A tyrosine lies among a proline, a phenylalanine and a leucine on a helical stretch of the target, a thioesterase superfamily protein from Pseudomonadota. The binder is an 88-residue minibinder. All structures here are computed, and every change in binding is a model's judgement of a predicted interface, with nothing measured.

Target sequence: MDLLRKAREEGGTVDLNALIEAIPYAKFLGITVDQKGTEITTVLNFEEKLIGNPVLPALHGGVIGALLEMTAIIQLAYDAKGDALPKPIDITVDYLRSGRPIDTYARARVTKHGRRVANVQVEAWQEDRMKPIAAAHGHFLLAPPPESTQDAAG

Starting binder: GIKKALKEVEYYKNKLMYYLKKYLALPDDDPEKEKIKKIVKKYRDKYQKAAEKLNKLRRKGGKKYEGEVMAALFFAYLMLNRVSIWLQ

Here is the predicted structure of the unmutated complex.
Amino acid sequence: MDLLRKAREEGGTVDLNALIEAIPYAKFLGITVDQKGTEITTVLNFEEKLIGNPVLPALHGGVIGALLEMTAIIQLAYDAKGDALPKPIDITVDYLRSGRPIDTYARARVTKHGRRVANVQVEAWQEDRMKPIAAAHGHFLLAPPPESTQDAAG
Amino acid sequence: GIKKALKEVEYYKNKLMYYLKKYLALPDDDPEKEKIKKIVKKYRDKYQKAAEKLNKLRRKGGKKYEGEVMAALFFAYLMLNRVSIWLQ
């Protein structure tokens, strides 16, 4: 997990791409990250392979679910200083609207950051952030802090 | 073919999920936990190989079955990522 440490220390888009490389499945889906100030926005870049219902047409729900989960993991890993990814305990997804065959964006909000468990809310949207197409709530087991920070307390 | 590869992916998905649930249900100090972890790793590797085989066949076979195949691949790679994180 040295990639996670390097991504945090460098900052900026290159570091966020290193963070995404630590999640190998994200590249297959075409998920990229955009940093706007201190907040991370993930982007599911539309490709025809992502269509699940060709009649509507609509994006596959599983792809939208993956975007939501990976967004939470990316946000927690970005906030943390450890070398390990947070472990998903559970994730509940609410599919609010059909995803159209265009780019999809997501952001996470950490609603509770305990010592061992974090609660995260995630929303995905396409053209209007105020009208999300899906939302998720999840609990994640946090990685322990680096050994150097643990030694400070003595 | 693709249909046989799809069935293989589904088979190893079910095996992996079954043993992963057993692993997560065991207390951390249970002596069986390491034995079940090895079984989870075995089926993770088999699931990954089956998914990679399906993906190669998909690329060679053009767009036929693409919806069903892509659904299976999306789920497989998401599950493989989750399992790898849980086993880290």
């Amino acid at each position: 997990m040295d990639l996670l440490r390097k991504a945090r220390e460098e900052g900026g888009t290159v570091d966020l791409n290193a963070l995404i490389e630590a999640i190998p499945y994200a590249k297959f889906l075409g998920i990229t990250v955009d940093q706007k100030g201190t907040e991370i926005t993930t982007v599911l870049n539309f490709e025809e392979k992502l269509i699940g219902n060709p009649v509507l047409p609509a994006l596959h729900g599983g792809v939208i679910g993956a975007l939501l989960e990976m967004t939470a993991i990316i946000q927690l890993a970005y906030d943390a200083k450890g070398d390990a990814l947070p472990k998903p305990i559970d994730i509940t997804v609410d599919y609010l609207r059909s995803g159209r065959p265009i780019d999809t964006y997501a952001r996470a909000r950490v609603t509770k950051h305990g010592r061992r468990v974090a609660n995260v809310q995630v929303e995905a949207w396409q053209e209007d952030r105020m009208k999300p197409i899906a939302a998720a709530h999840g609990h994640f087991l946090l990685a322990p802090p680096p050994e150097s920070t643990q030694d400070a307390a003595g | 073919g693709i249909k046989k590869a799809l069935k293989e992916v589904e088979y190893y998905k079910n095996k992996l999920m079954y043993y992963l649930k057993k692993y997560l249900a065991l207390p951390d100090d249970d002596p069986e936990k390491e034995k079940i972890k090895k079984i989870v790793k075995k089926y993770r590797d088999k699931y990954q190989k089956a998914a990679e085989k399906l993906n190669k066949l998909r690329r060679k076979g053009g767009k036929k079955y693409e919806g069903e195949v892509m659904a299976a691949l999306f789920f497989a790679y998401l599950m493989l990522n989750r399992v790898s994180i849980w086993l880290q």

The starting design, which the model cannot place on the target with confidence, is the first running best. Each trial edits the running best and is compared with it.

Q: What does L73Q, in the binder's third helix, do?

A: It ranks worse and is dropped. Neither the leucine nor the glutamine version has a reliable pose, so contacts cannot explain the difference.

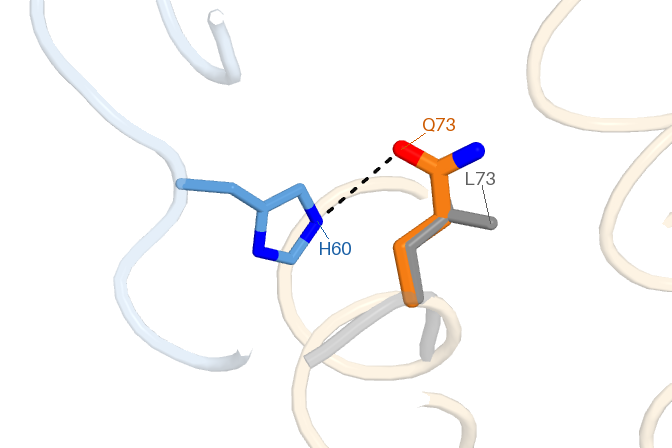
L73Q near target H60, with the old binder laid onto the new pose; in the close-ups, old side chains are gray, new ones orange and target residues blue. Each close-up shows one of several predicted models, with close polar atoms joined by dashes; the text counts only contacts that most of the models share.

Q: How does L78A, further along that helix, fare?

A: Predicted affinity rises, and L78A joins the running best. The binder now has a credible pose, with its A78 against target Y25. Alanine's single methyl group may let the helix approach this ring more closely than leucine allows.

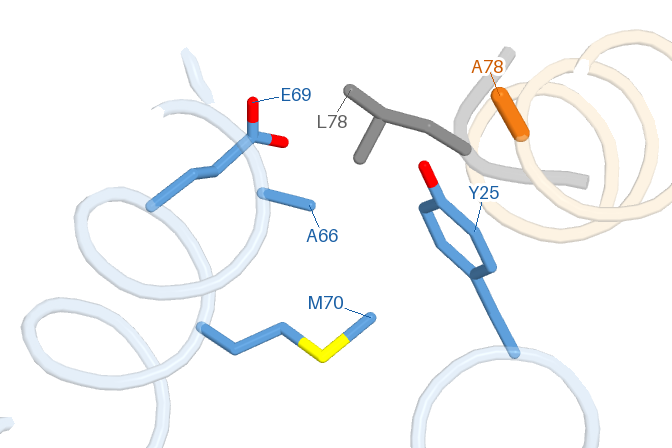
L78A with target Y25, A66, E69 and M70.

Q: What about Q48K in the second helix, together with Q88A at the binder's end?

A: The pair is predicted to be very damaging and is discarded. Binder Q48 only grazes target P24, while Q88 rests on target A84 and L85 and hydrogen-bonds to the L85 backbone. The variant has no dependable pose. Alanine cannot make a side-chain hydrogen bond, but either edit could be responsible.

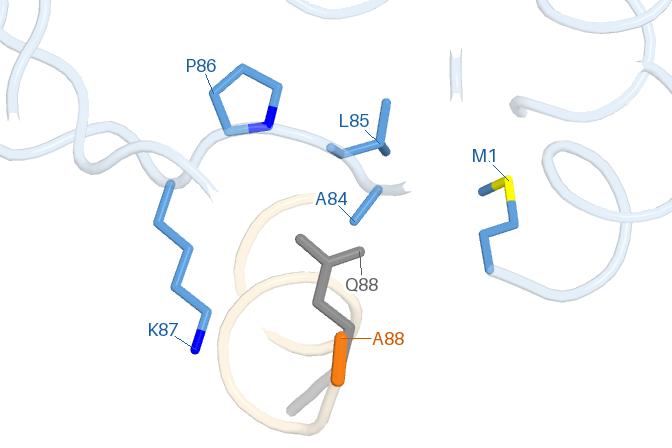
Q88A with target M1, A84, L85, P86 and K87.

Q: What follows from N81Y in the third helix?

A: This variant is expected to be a much stronger binder and becomes the running best. The asparagine touches only target Y25, whereas the tyrosine reaches target I23, Y25 and M70. A large ring probably covers this hydrophobic patch better than a short, polar amide.

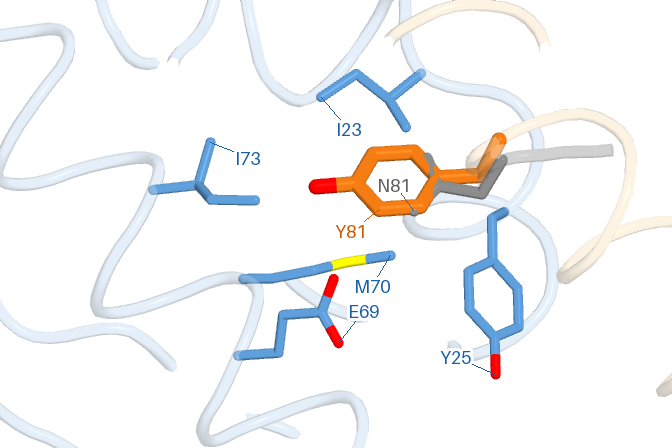
N81Y with target I23, Y25, E69, M70 and I73.

Q: How do A78I and R82Y perform together?

A: They rank far worse and are not kept. Binder A78 sits against target Y25 and R82 forms a salt bridge with target E69, but the variant cannot be placed reliably. Added bulk at 78, lost charge at 82, or both could be the cause.

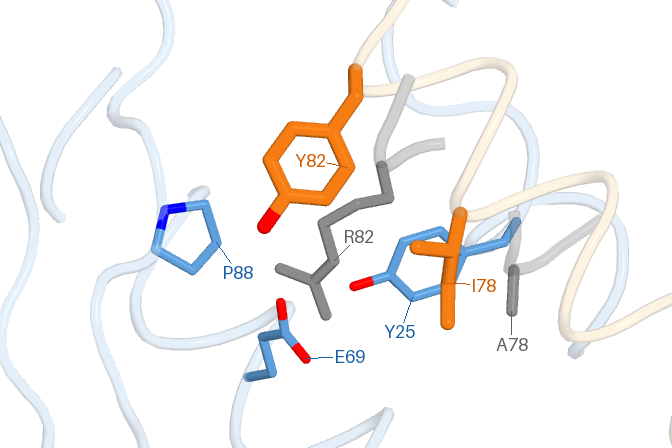
R82Y and A78I with target Y25, E69 and P88.

Q: What happens with L73W and Y77L?

A: Predicted affinity falls sharply, so the running best stands. Binder L73 lies on target F28, and Y77 spans target P24, Y25 and F28. With one enlarged and the other stripped of its ring, the pose becomes uncertain, and the two effects cannot be separated.

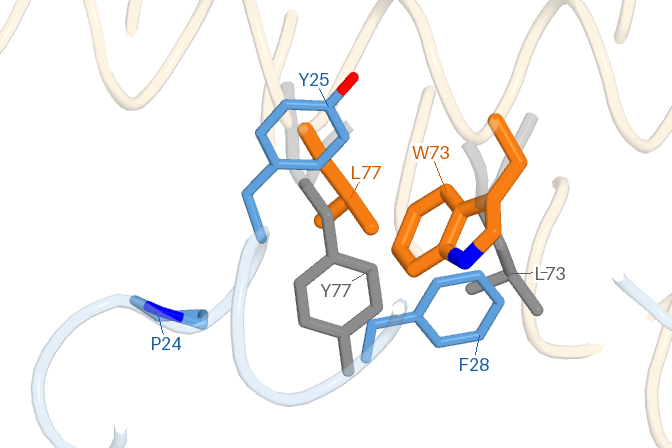
Y77L and L73W with target P24, Y25 and F28.

Q: And Y77V with Q88I?

A: The combination is predicted to weaken binding greatly and is set aside. No trustworthy pose remains. Valine may be too short to cover target P24, Y25 and F28, and isoleucine lacks the amide that glutamine can offer the target L85 backbone. Either loss might matter.

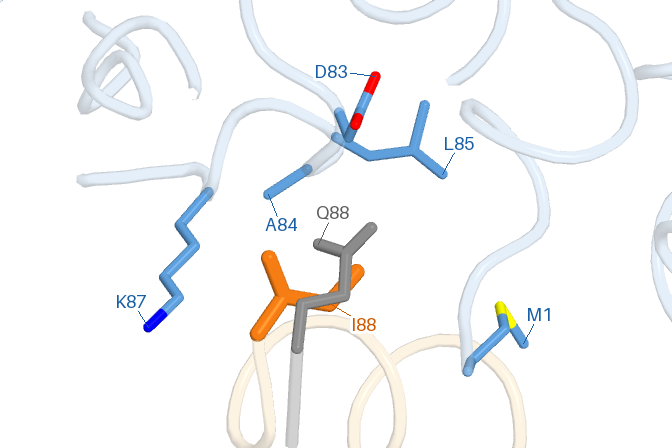
Q88I with target M1, D83, A84, L85 and K87, the variant laid onto the earlier design's pose.

Q: What does F74I do in the third helix?

A: It is expected to give a weaker binder and is dropped. The phenylalanine nestles against target F28, L29 and V63, while the isoleucine touches only target H60. Elsewhere, binder M70 gains contact with target F28, and binder Q88 stops packing against target L85. The shorter, branched side chain seems unable to fill the ring's hydrophobic niche.

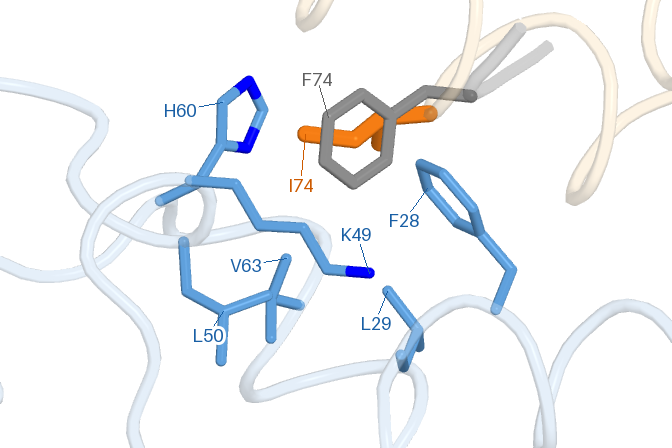
F74I with target F28, L29, K49, L50, H60 and V63.

Q: How does Y77I combine with R82I?

A: Predicted affinity drops steeply, and neither edit is kept. The pair removes both the ring lying across target P24, Y25 and F28 and the charge that pairs with target E69. The model finds no convincing pose, and the cost cannot be assigned to one edit.

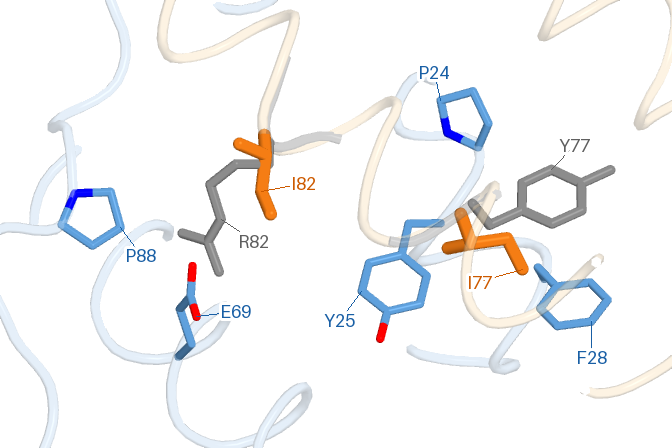
Y77I and R82I with target P24, Y25, F28, E69 and P88, the variant laid onto the earlier design's pose.

Q: What is the effect of Y81H?

A: It ranks worse, so tyrosine stays. Histidine still meets target Y25 and M70 but loses target I23. Its smaller, more polar ring probably covers the patch less well.

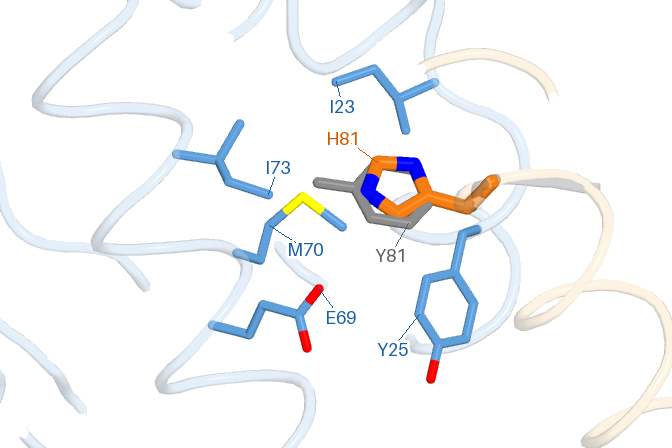
Y81H with target I23, Y25, E69, M70 and I73.

Q: What comes of R58Y in the second helix, paired with Y77W?

A: The pair is predicted to be severely damaging and is rejected. Binder R58 sits near the like charge of target K49, so replacing it could ease repulsion, yet the variant has no secure pose. Tryptophan may be too large for the tyrosine's place on target P24, Y25 and F28, though this trial does not isolate it.

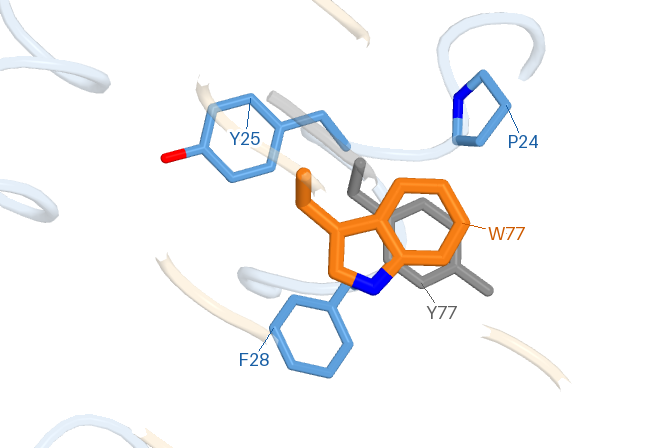
Y77W with target P24, Y25 and F28.

Q: How do F74W and Y81F fare?

A: They are predicted to be tolerated, ranking about the same, and the running best is unchanged. W74 keeps target F28, L29 and V63 and adds L50 and H60. F81 keeps target I23, Y25 and M70 and adds I73, while binder M70 picks up target F28. Both positions appear to accept another large aromatic, although opposing effects could be cancelling. More contacts do not guarantee a better prediction.

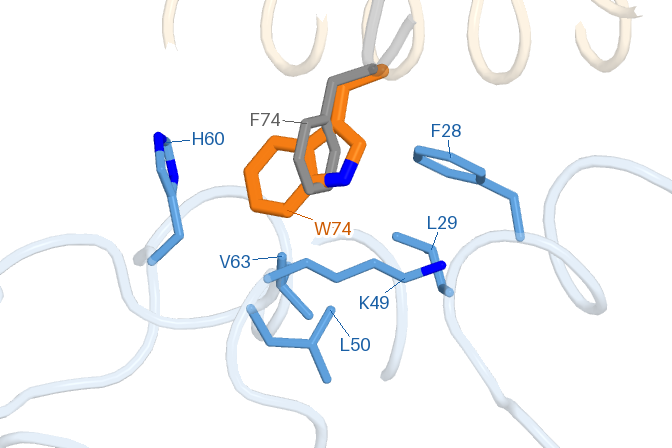
F74W with target F28, L29, K49, L50, H60 and V63.

Q: What does A78H bring?

A: It is predicted to weaken binding, and alanine is retained. Both residues touch target Y25, so the larger ring gains no new partner. As with the original leucine, crowding is a plausible explanation.

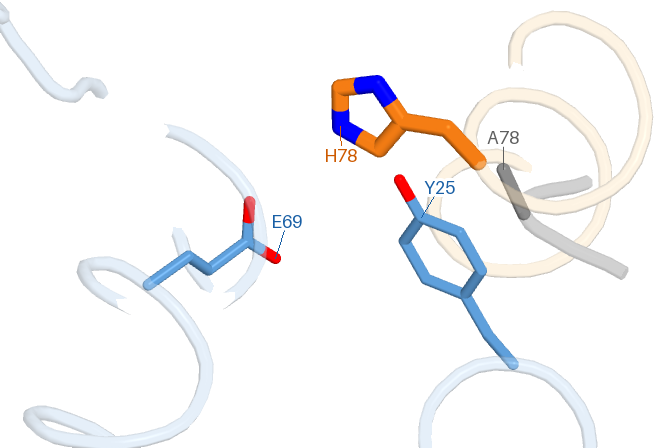
A78H with target Y25 and E69.

Q: What happens when R82E reverses a charge?

A: Predicted affinity falls, and arginine stays. Its salt bridge to target E69 is lost, and the glutamate makes no consistent contact with the target. This single edit suggests that a positive charge suits the spot opposite that acidic residue.

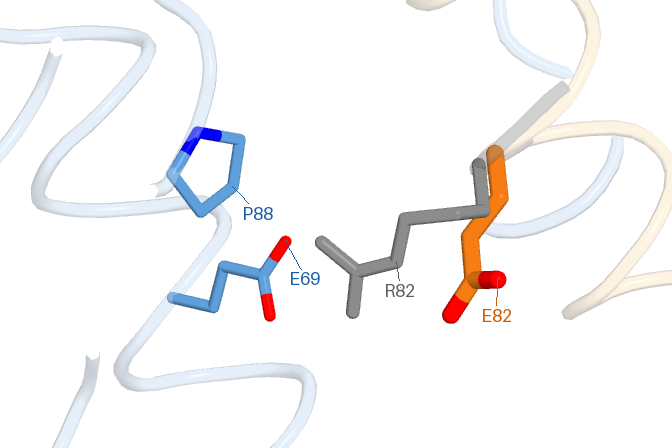
R82E with target E69 and P88.

Q: What about F74M with Y77V?

A: The variant is expected to be a far weaker binder and is discarded. The two original rings together cover target P24, Y25, F28, L29 and V63, and without them the pose is unreliable. Flexible methionine and short valine probably cannot reproduce those broad surfaces, though their separate costs are unknown.

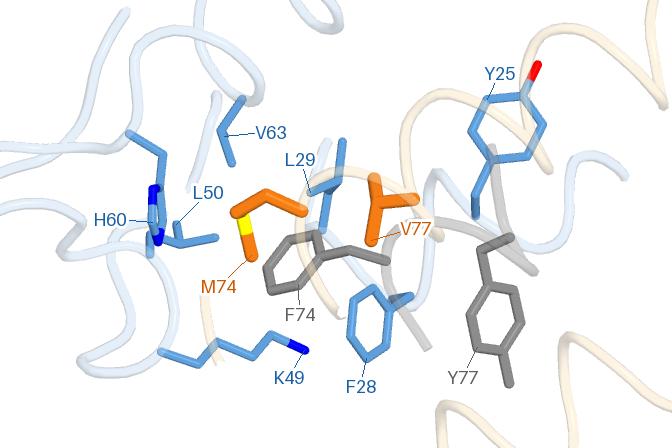
F74M and Y77V with target Y25, F28, L29, K49, L50, H60 and V63.

Q: How do Y77F and S84D, both in the third helix, perform?

A: They are predicted to be advantageous, and both enter the running best. F77 covers target P24, Y25 and F28 just as tyrosine does, so the hydroxyl seems dispensable. Binder S84 touches target M1, whereas D84 has no lasting target contact. Elsewhere, binder Q48 settles against target P24, and binder Y81 gains a hydrogen bond to target E69. These small adjustments may explain the gain, but neither edit can take the credit alone.

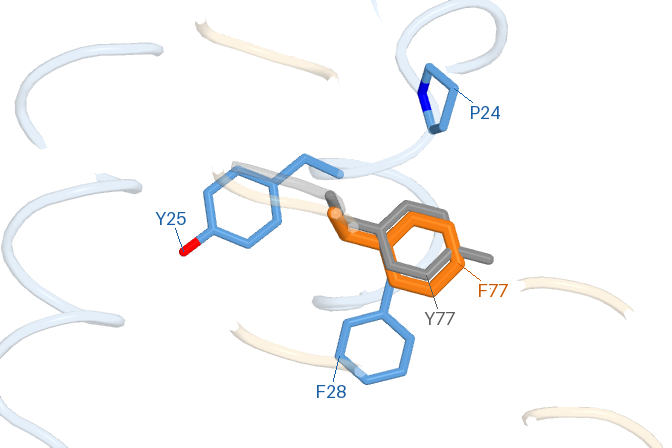
Y77F with target P24, Y25 and F28.

Q: What does A78F do?

A: It ranks far worse and is dropped. Phenylalanine, like alanine, contacts only target Y25, so the list of partners does not explain the decline. Every larger residue tried here fares worse than alanine, which points to a tight space.

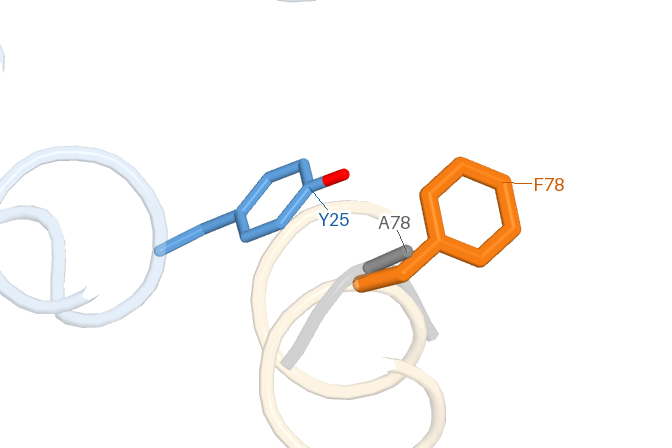
A78F with target Y25.

Q: How does F74I fare now that the binder carries F77 and D84?

A: It is predicted to weaken binding greatly and is not kept. Isoleucine holds on to target V63 and meets H60, but loses F28 and L29. Binder R58, M70 and Y81 gain contacts with target K49, F28 and I73, respectively. However, binder Q48 leaves target P24, and the hydrogen bond from binder Y81 to target E69 disappears. Losing the ring at 74 apparently unsettles the wider interface.

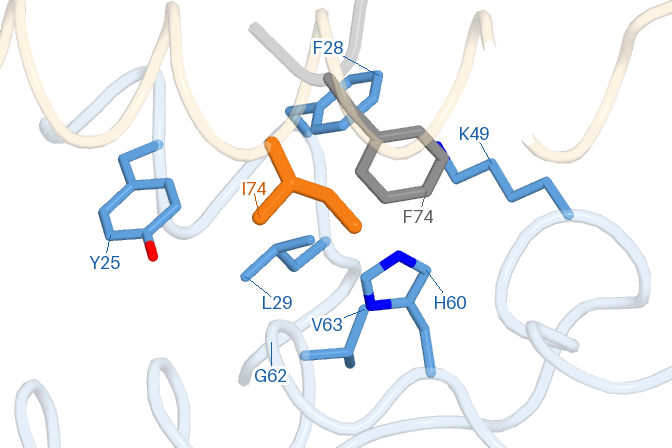
F74I with target Y25, F28, L29, K49, H60, G62 and V63.

The overall best design carries Y77F, L78A, N81Y and S84D. It ranks far better than the start and has a confidently predicted interface.

Final binder: GIKKALKEVEYYKNKLMYYLKKYLALPDDDPEKEKIKKIVKKYRDKYQKAAEKLNKLRRKGGKKYEGEVMAALFFAFAMLYRVDIWLQ

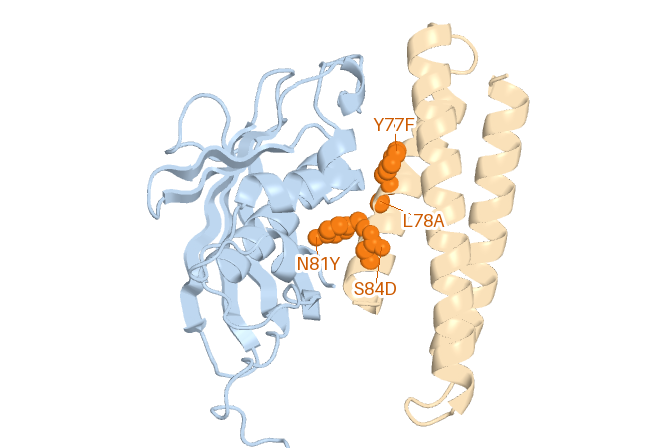
The whole final complex, with the target pale blue, the binder pale orange and the side chains that differ from the start shown as orange spheres.

For this target, the predictions favor a helix that lays aromatic rings over the hydrophobic surface around target Y25 and F28. Binder position 74 suits phenylalanine against target F28, L29 and V63, and tryptophan is tolerated there alongside Y81F. Position 77 suits phenylalanine or tyrosine across target P24, Y25 and F28. Position 81 suits a large ring on target I23, Y25 and M70, where tyrosine can also hydrogen-bond to E69. Among these rings, position 78 is best kept as small as alanine, while arginine at 82 supplies a salt bridge to target E69. Binder L73 on target F28 and binder Q88 at the target L85 backbone support this core, though their individual value is less certain.

The predictions argue against bulk at 78, isoleucine at 74, asparagine or histidine at 81, and a negative charge at 82. Aliphatic residues and tryptophan at 77 also look risky, although each is tested only alongside another edit.